The target was the bacterial CRISPR system Cms protein Csm2.

Target sequence: MNQHNRPQNRPQSETPPAEEVQRAIRDGGKALVDLAERVGRQVKNEGLTTNQIRNIYGIVKQMEMRMKAPQQSDTGWNWYHELMMLKPKMAYAAARASGRGAETLAKVLSVAIDEVGSDRGKFPRFVDLFEAILAYHKAAGGK

Starting minibinder sequence: MSEESRRMRRDTREFLRETGLTDEEAEEKLAAMLRGEVSPEEEYRYYDLLGKSEDGIRFMRRAHRRFLAARRAQ

Predicted starting complex, target first:
């Protein structure tokens, strides 16, 4: 019971519950698409622009490409370290961004990154979620 | 044609009429966009059309789920 520490005007549940994000990564499909639609609309309404997260998205796409390529040239690649480093990079981008959109995205994607963990097979689900969120951001009118 | 297919066409009829595309063509266009095969200008225009109505959003949800399911089956 620490009511004194609750920030003023902070609504409860502005981000999806962690369990819902975890389910989207584990199950994909409807769970992933429904979450992405809600998050995409929310981050658009909170002022997210694609410029605010362009570098993060670029890193994710480069990782996806490397994972799809033949593995012989990439045997020394520490993909898990690169995945984990997305979290501080997103936090930094969110701290610099106007509005709350980049912060909301960073919170959702950080939970998704943790659900991928060291399971390389789940990484495509993280990419799917990120891209789906951006697709619904665009559909909602985001720039 | 199943009852689900008939309901789907009724639910998205206004969106499809505005695009001038058949259901199959509209779904393939979304899939092509998700594969990165569409110019940024055309992608922006299509997402704008999809988002203008409940019909468009319903269509987008169905098509997106099908895209993900088909890609995983491969």
């Amino acid at each position: 019971m620490n009511q004194h520490n609750r920030p003023q005007n902070r609504p409860q549940s502005e981000t999806p519950p962690a369990e819902e994000v975890q389910r989207a990564i584990r199950d994909g499909g409807k769970a992933l698409v429904d979450l992405a639609e809600r998050v995409g609309r929310q981050v658009k309404n909170e002022g997210l622009t694609t410029n605010q997260i362009r570098n993060i998205y670029g890193i994710v796409k480069q990782m996806e490409m490397r994972m799809k390529a033949p593995q012989q040239s990439d045997t020394g690649w520490n993909w898990y370290h690169e995945l984990m480093m997305l979290k501080p990079k997103m936090a930094y981008a969110a701290a610099r961004a106007s509005g709350r959109g980049a912060e909301t995205l960073a919170k959702v994607l950080s939970v998704a990154i943790d659900e991928v963990g060291s399971d390389r097979g789940k990484f495509p689900r993280f990419v799917d979620l990120f891209e789906a969120i951006l697709a619904y951001h665009k559909a909602a009118g985001g720039k | 044609m199943s009852e689900e297919s008939r309901r789907m066409r009724r639910d998205t009829r206004e969106f499809l009429r505005e695009t001038g595309l058949t259901d199959e063509e509209a779904e393939e266009k979304l899939a092509a966009m998700l594969r990165g095969e569409v110019s940024p200008e055309e992608e922006y225009r299509y997402y704008d059309l999809l988002g203008k109505s409940e019909d468009g959003i319903r269509f987008m949800r169905r098509a997106h789920r099908r895209f993900l399911a088909a890609r995983r089956a491969q």

All structures and binding effects described here were predicted by computation, and none was measured.

The first variant carried L68K in helix 4 of the binder, where the leucine had rested against target D128. The prediction for this variant was far worse binding than for the starting design, which remained the reference, meaning the best design so far. The variant could not be placed reliably on the target. Although lysine can pair with aspartate, the fit of a shorter, nonpolar side chain may have mattered more here.

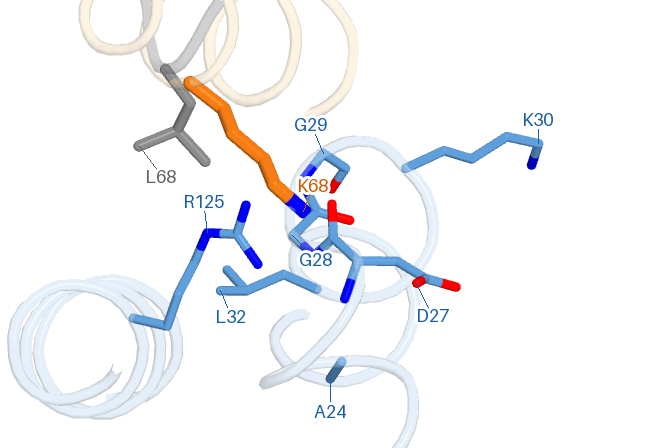
L68K overlaid on the reference pose near target K30, L32 and R125, with the old side chain gray, the new one orange and target residues blue. Throughout, dashed lines are the polar contacts of just the one model drawn; the description keeps to bonds found in a majority of the models.

Y46F removed the hydroxyl from a tyrosine in binder helix 3 that had no persistent contact with the target. After this replacement, the binder was predicted to bind far more tightly, and the variant became the reference. F46 made no lasting contact either, but binder R61 now lay against target Y136. The benefit was probably indirect, perhaps through a change in how the binder's helices settled together.

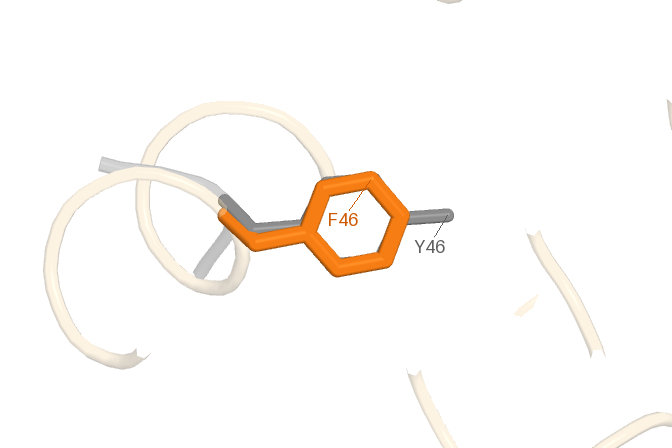
Y46F, with no target residue near enough to be drawn.

R7E reversed a charge in binder helix 1, at an arginine that did not steadily engage the target. The model indicated a weaker interface, and R7 was retained. The glutamate found no partner on the target either, so the contacts did not explain the loss.

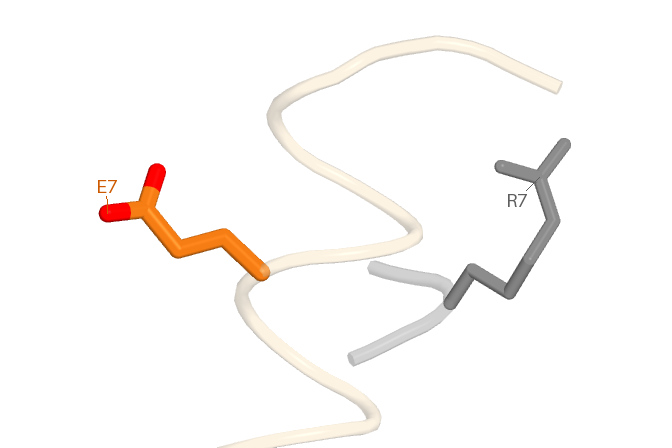
R7E, with the reference binder overlaid on the variant's pose and no target residue within range.

G51V added a branched side chain in binder helix 3, where the glycine had only grazed target A139. For this variant, the computed result was much poorer binding, and the glycine stayed. No dependable bound arrangement emerged. A glycine can let two helices approach closely, and the valine may have demanded room that was not available.

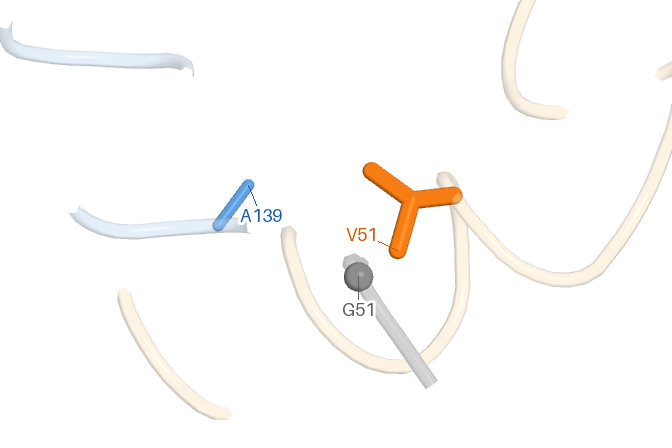
G51V superimposed on the reference pose beside target A139.

R61H altered a helix 4 arginine that lay against target V33, E37 and Y136 and formed a salt bridge with E37. After R61H, the binder was expected to bind far more loosely, and the replacement was dropped. Its position on the target became uncertain. Histidine, shorter and mostly uncharged, presumably could not span the surface that arginine had covered.

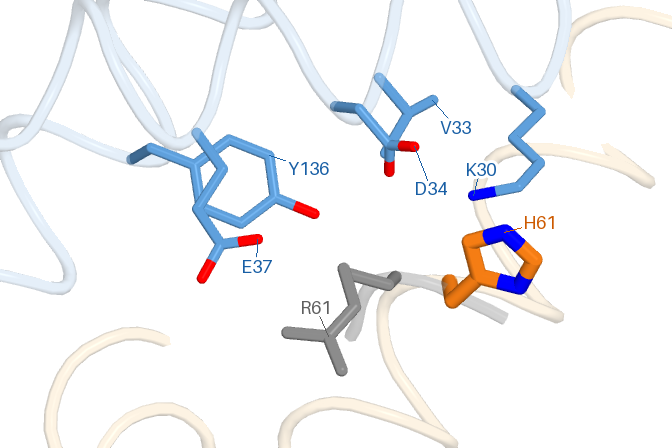
R61H on the reference pose, with target K30, V33, D34, E37 and Y136.

Y47F took the hydroxyl from a helix 3 tyrosine that sat against target A135 and K138. In the model this greatly weakened the interface, so Y47 was kept. The variant had no well-defined binding mode, although its aromatic ring was preserved. The hydroxyl may have suited the polar surroundings of target K138, but no specific hydrogen bond accounted for its importance.

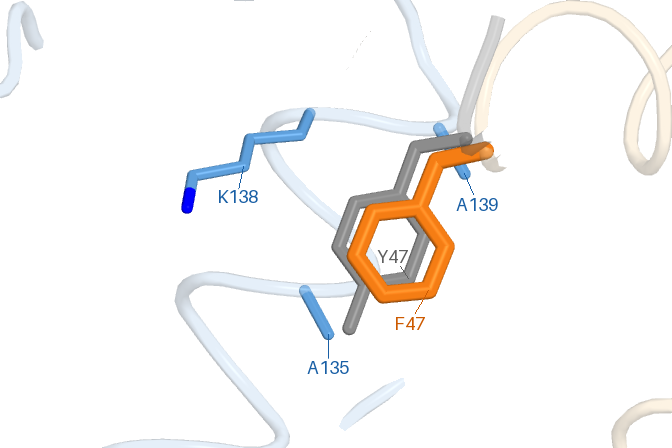
Y47F laid over the reference pose, facing target A135, K138 and A139.

L68F placed an aromatic ring at the binder leucine that had touched target D128 in the starting design. The prediction for this variant was far worse binding, and the reference was unchanged. The complex was too uncertain for new contacts to be assigned. Since both lysine and phenylalanine fared badly, the position seemed to depend on the size and shape of leucine, with hydrophobicity alone being insufficient.

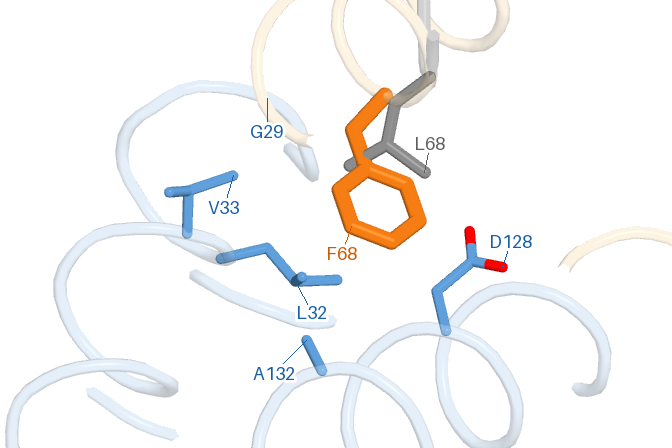
L68F among target G29, L32, V33, D128 and A132.

G51M put a long, flexible side chain on the binder glycine that had brushed target A139. After this replacement, the binder was predicted to hold the target much more loosely, and G51 again remained. No convincing placement was found. Methionine lacks the branching of valine yet was also poorly tolerated, which suggested that added volume itself was the difficulty.

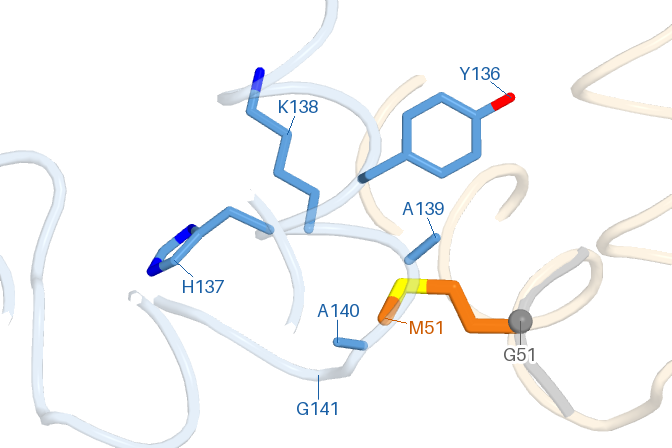
G51M overlaid on the reference pose along target residues Y136 to G141.

H64F exchanged one ring for another in binder helix 4, where the histidine had contacted target V33 and A132. The model pointed to a much weaker interface, and the histidine was retained. F64 still met V33 but traded A132 for target A135 and Y136. Elsewhere, binder Y44 came to rest on target K138, while binder R61 lost its contact with Y136. The larger, nonpolar ring may have shifted the seating of helix 4 at its neighbour's expense.

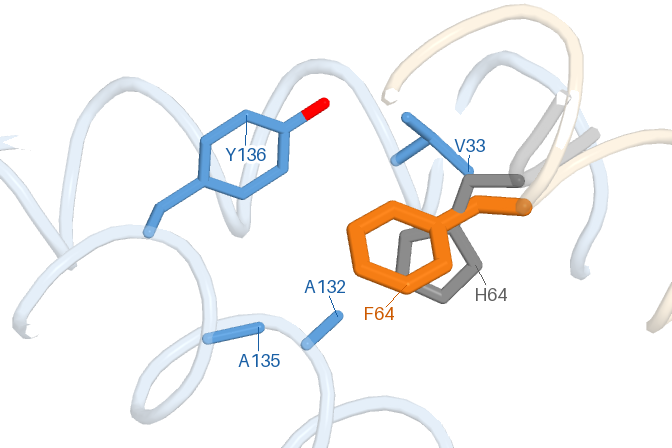
H64F with target V33, A132, A135 and Y136.

Y47M substituted a flexible chain for the binder tyrosine that covered target A135 and K138. This variant was computed to bind far worse and was set aside. It adopted no trustworthy orientation on the target. Taken with Y47F, the result suggested that the site needed the whole tyrosine, a flat ring with a polar tip, for which neither nonpolar residue could stand in.

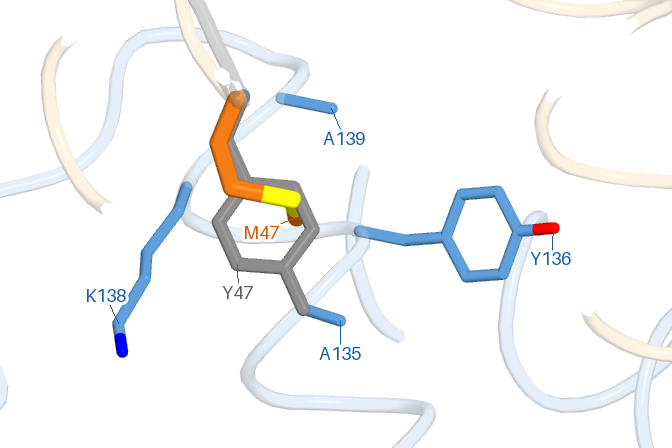
Y47M on the reference pose beside target A135, Y136, K138 and A139.

Y44F removed the hydroxyl from another helix 3 tyrosine, which made only glancing contact with target G142. After Y44F, the expected binding was far looser, and the reference stood. The bound geometry could not be established. So light a contact did not explain so large a loss, although a polar group may have been useful near the target's lysine-bearing C-terminal end.

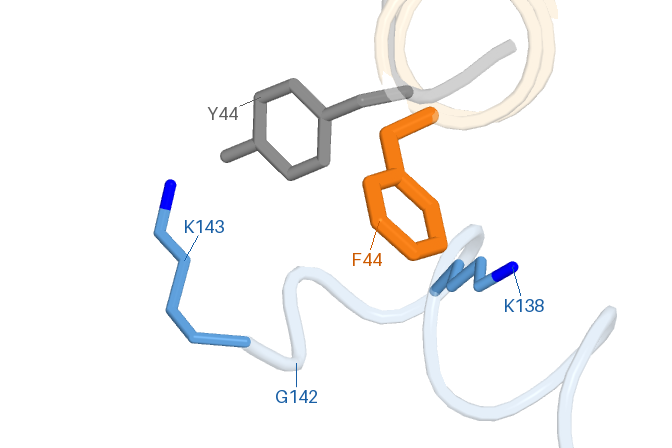
Y44F superimposed on the reference pose near target K138, G142 and K143.

M60L changed a helix 4 methionine that nestled against target A135, Y136 and A139. According to the model, the replacement severely weakened the interface, so M60 stayed. No reliable complex was obtained. Leucine is similarly hydrophobic but shorter and branched, and it probably could not follow this surface as closely as the pliable methionine did.

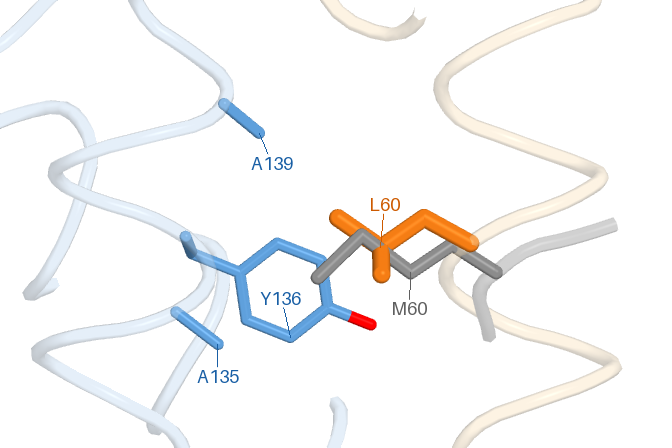
M60L facing target A135, Y136 and A139.

E43M neutralized a helix 3 glutamate that formed a salt bridge with target K138. The prediction for this variant was much worse binding, and it was not carried forward. M43 only skimmed target Y57. Binder Y44 and D48 now leaned on K138, and binder H64 gained a hydrogen bond to target Y136 while leaving target A132. Binder R61 lost its contacts with target V33 and Y136. Removing the charge pair appeared to have disturbed both contacting helices in ways the new interactions did not repay.

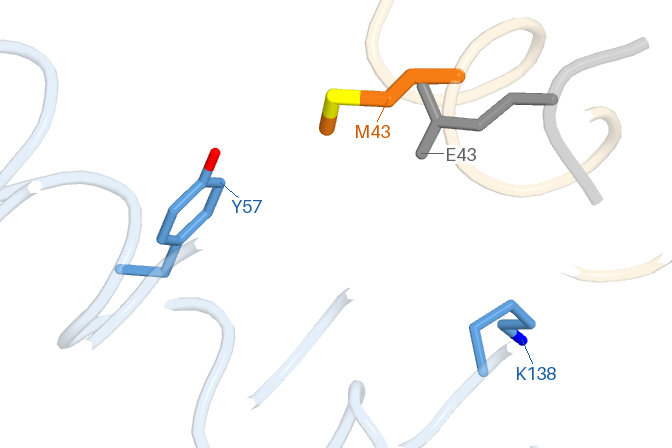
E43M with target Y57 and K138.

Y44D introduced a short, acidic side chain in place of the binder tyrosine that lightly touched target G142. After Y44D, the binder was predicted to bind more tightly, and this variant, which also carried Y46F, became the reference. D44 formed a salt bridge with target K138, binder Y47 extended its contact to target A139, and binder I57 met target E37. Charge pairing was the likely source of the gain, consistent with the preference for polarity suggested by Y44F.

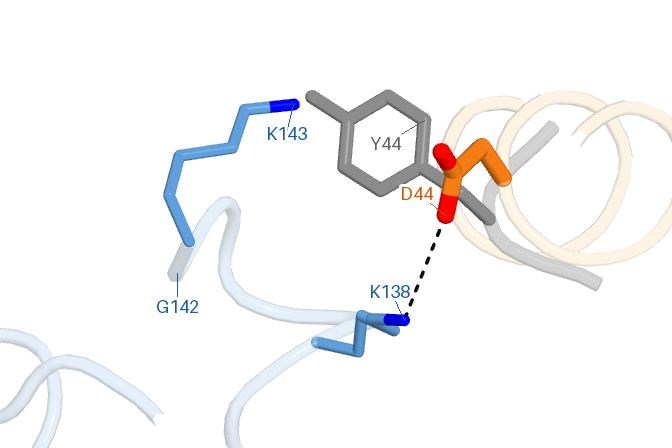
Y44D beside target K138, G142 and K143.

S39D added a negative charge in a binder loop, at a serine with no sustained target contact. The model left the interface about as strong as before, and the replacement was not adopted. D39 likewise had no steady partner on the target, so the extra charge presumably had little to contribute.

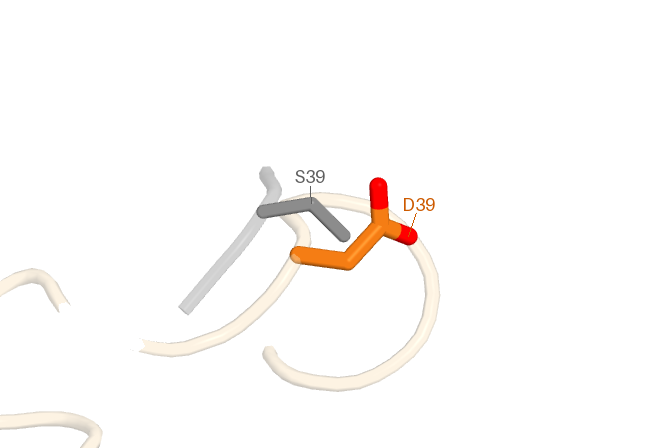
S39D, with no target residue close enough to appear.

R61A truncated the binder arginine that, in the current reference, still lay across target V33, E37 and Y136 but no longer formed a salt bridge. For this variant, predicted binding was far worse, and R61 was kept. The binder found no definite position on the target. Together with R61H, this implied that the reach and packing of the long side chain mattered, beyond any charge pairing.

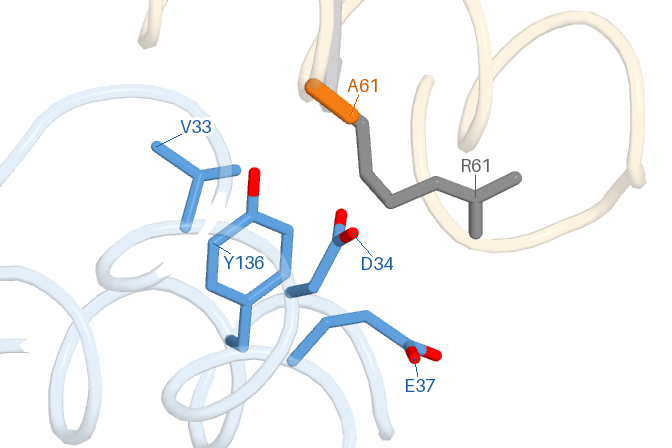
R61A overlaid on the reference pose with target V33, D34, E37 and Y136.

R72Y replaced a helix 4 arginine whose positive charge sat close to that of target R125. After R72Y, the binder was expected to bind more loosely, and the reference was retained. Y72 rested on target R125 and D128 and made a hydrogen bond to D128. Farther along the helix, however, binder I57 lost target E37, and binder R61 lost target V33 and Y136. Relieving an apparent repulsion at one end may have tilted the helix away from more valuable contacts.

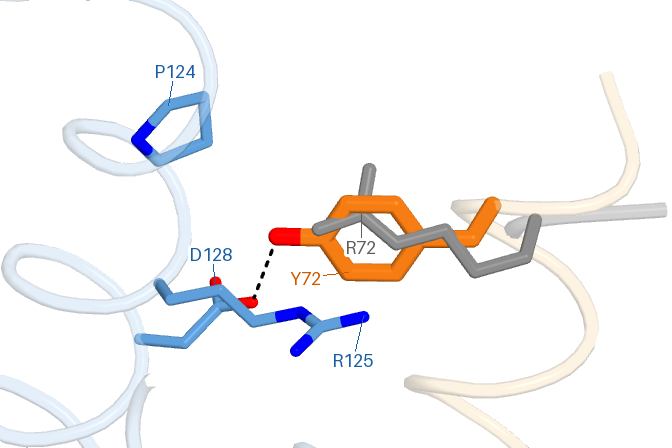
R72Y near target P124, R125 and D128.

The best design overall was Y44D/Y46F, which was predicted to bind far better than the starting design and had a confidently modelled interface.

Its sequence was: MSEESRRMRRDTREFLRETGLTDEEAEEKLAAMLRGEVSPEEEDRFYDLLGKSEDGIRFMRRAHRRFLAARRAQ

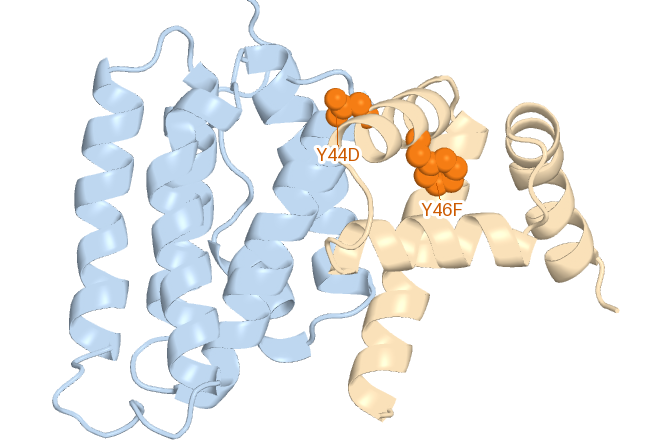
The whole final complex, with the target pale blue, the binder pale orange and the side chains changed by Y44D/Y46F as orange spheres.

The predictions favored a binder that covered the target surface around V33, A135, Y136 and A139 with closely fitted side chains from helices 3 and 4. These were a complete tyrosine at 47, a flexible methionine at 60, a long arginine at 61 and a histidine at 64, which in the final design formed a hydrogen bond to target Y136. Salt bridges flanked this patch, from binder D44 to target K138 and from binder R71 to target D128, and binder I57 and R65 added packing, although positions 57, 65 and 71 were never varied. The predictions also favored phenylalanine at 46, glycine at 51, glutamate at 43 and leucine at 68, even though none of these was among the final design's steady contacts.

The changes to avoid, on the same computed evidence, were added bulk at binder position 51, shorter side chains at 61, nonpolar replacements at 43, 44, 47 or 64, and altered shapes at 60 or 68. New local contacts did not pay off in any variant that also drew binder R61 away from target Y136.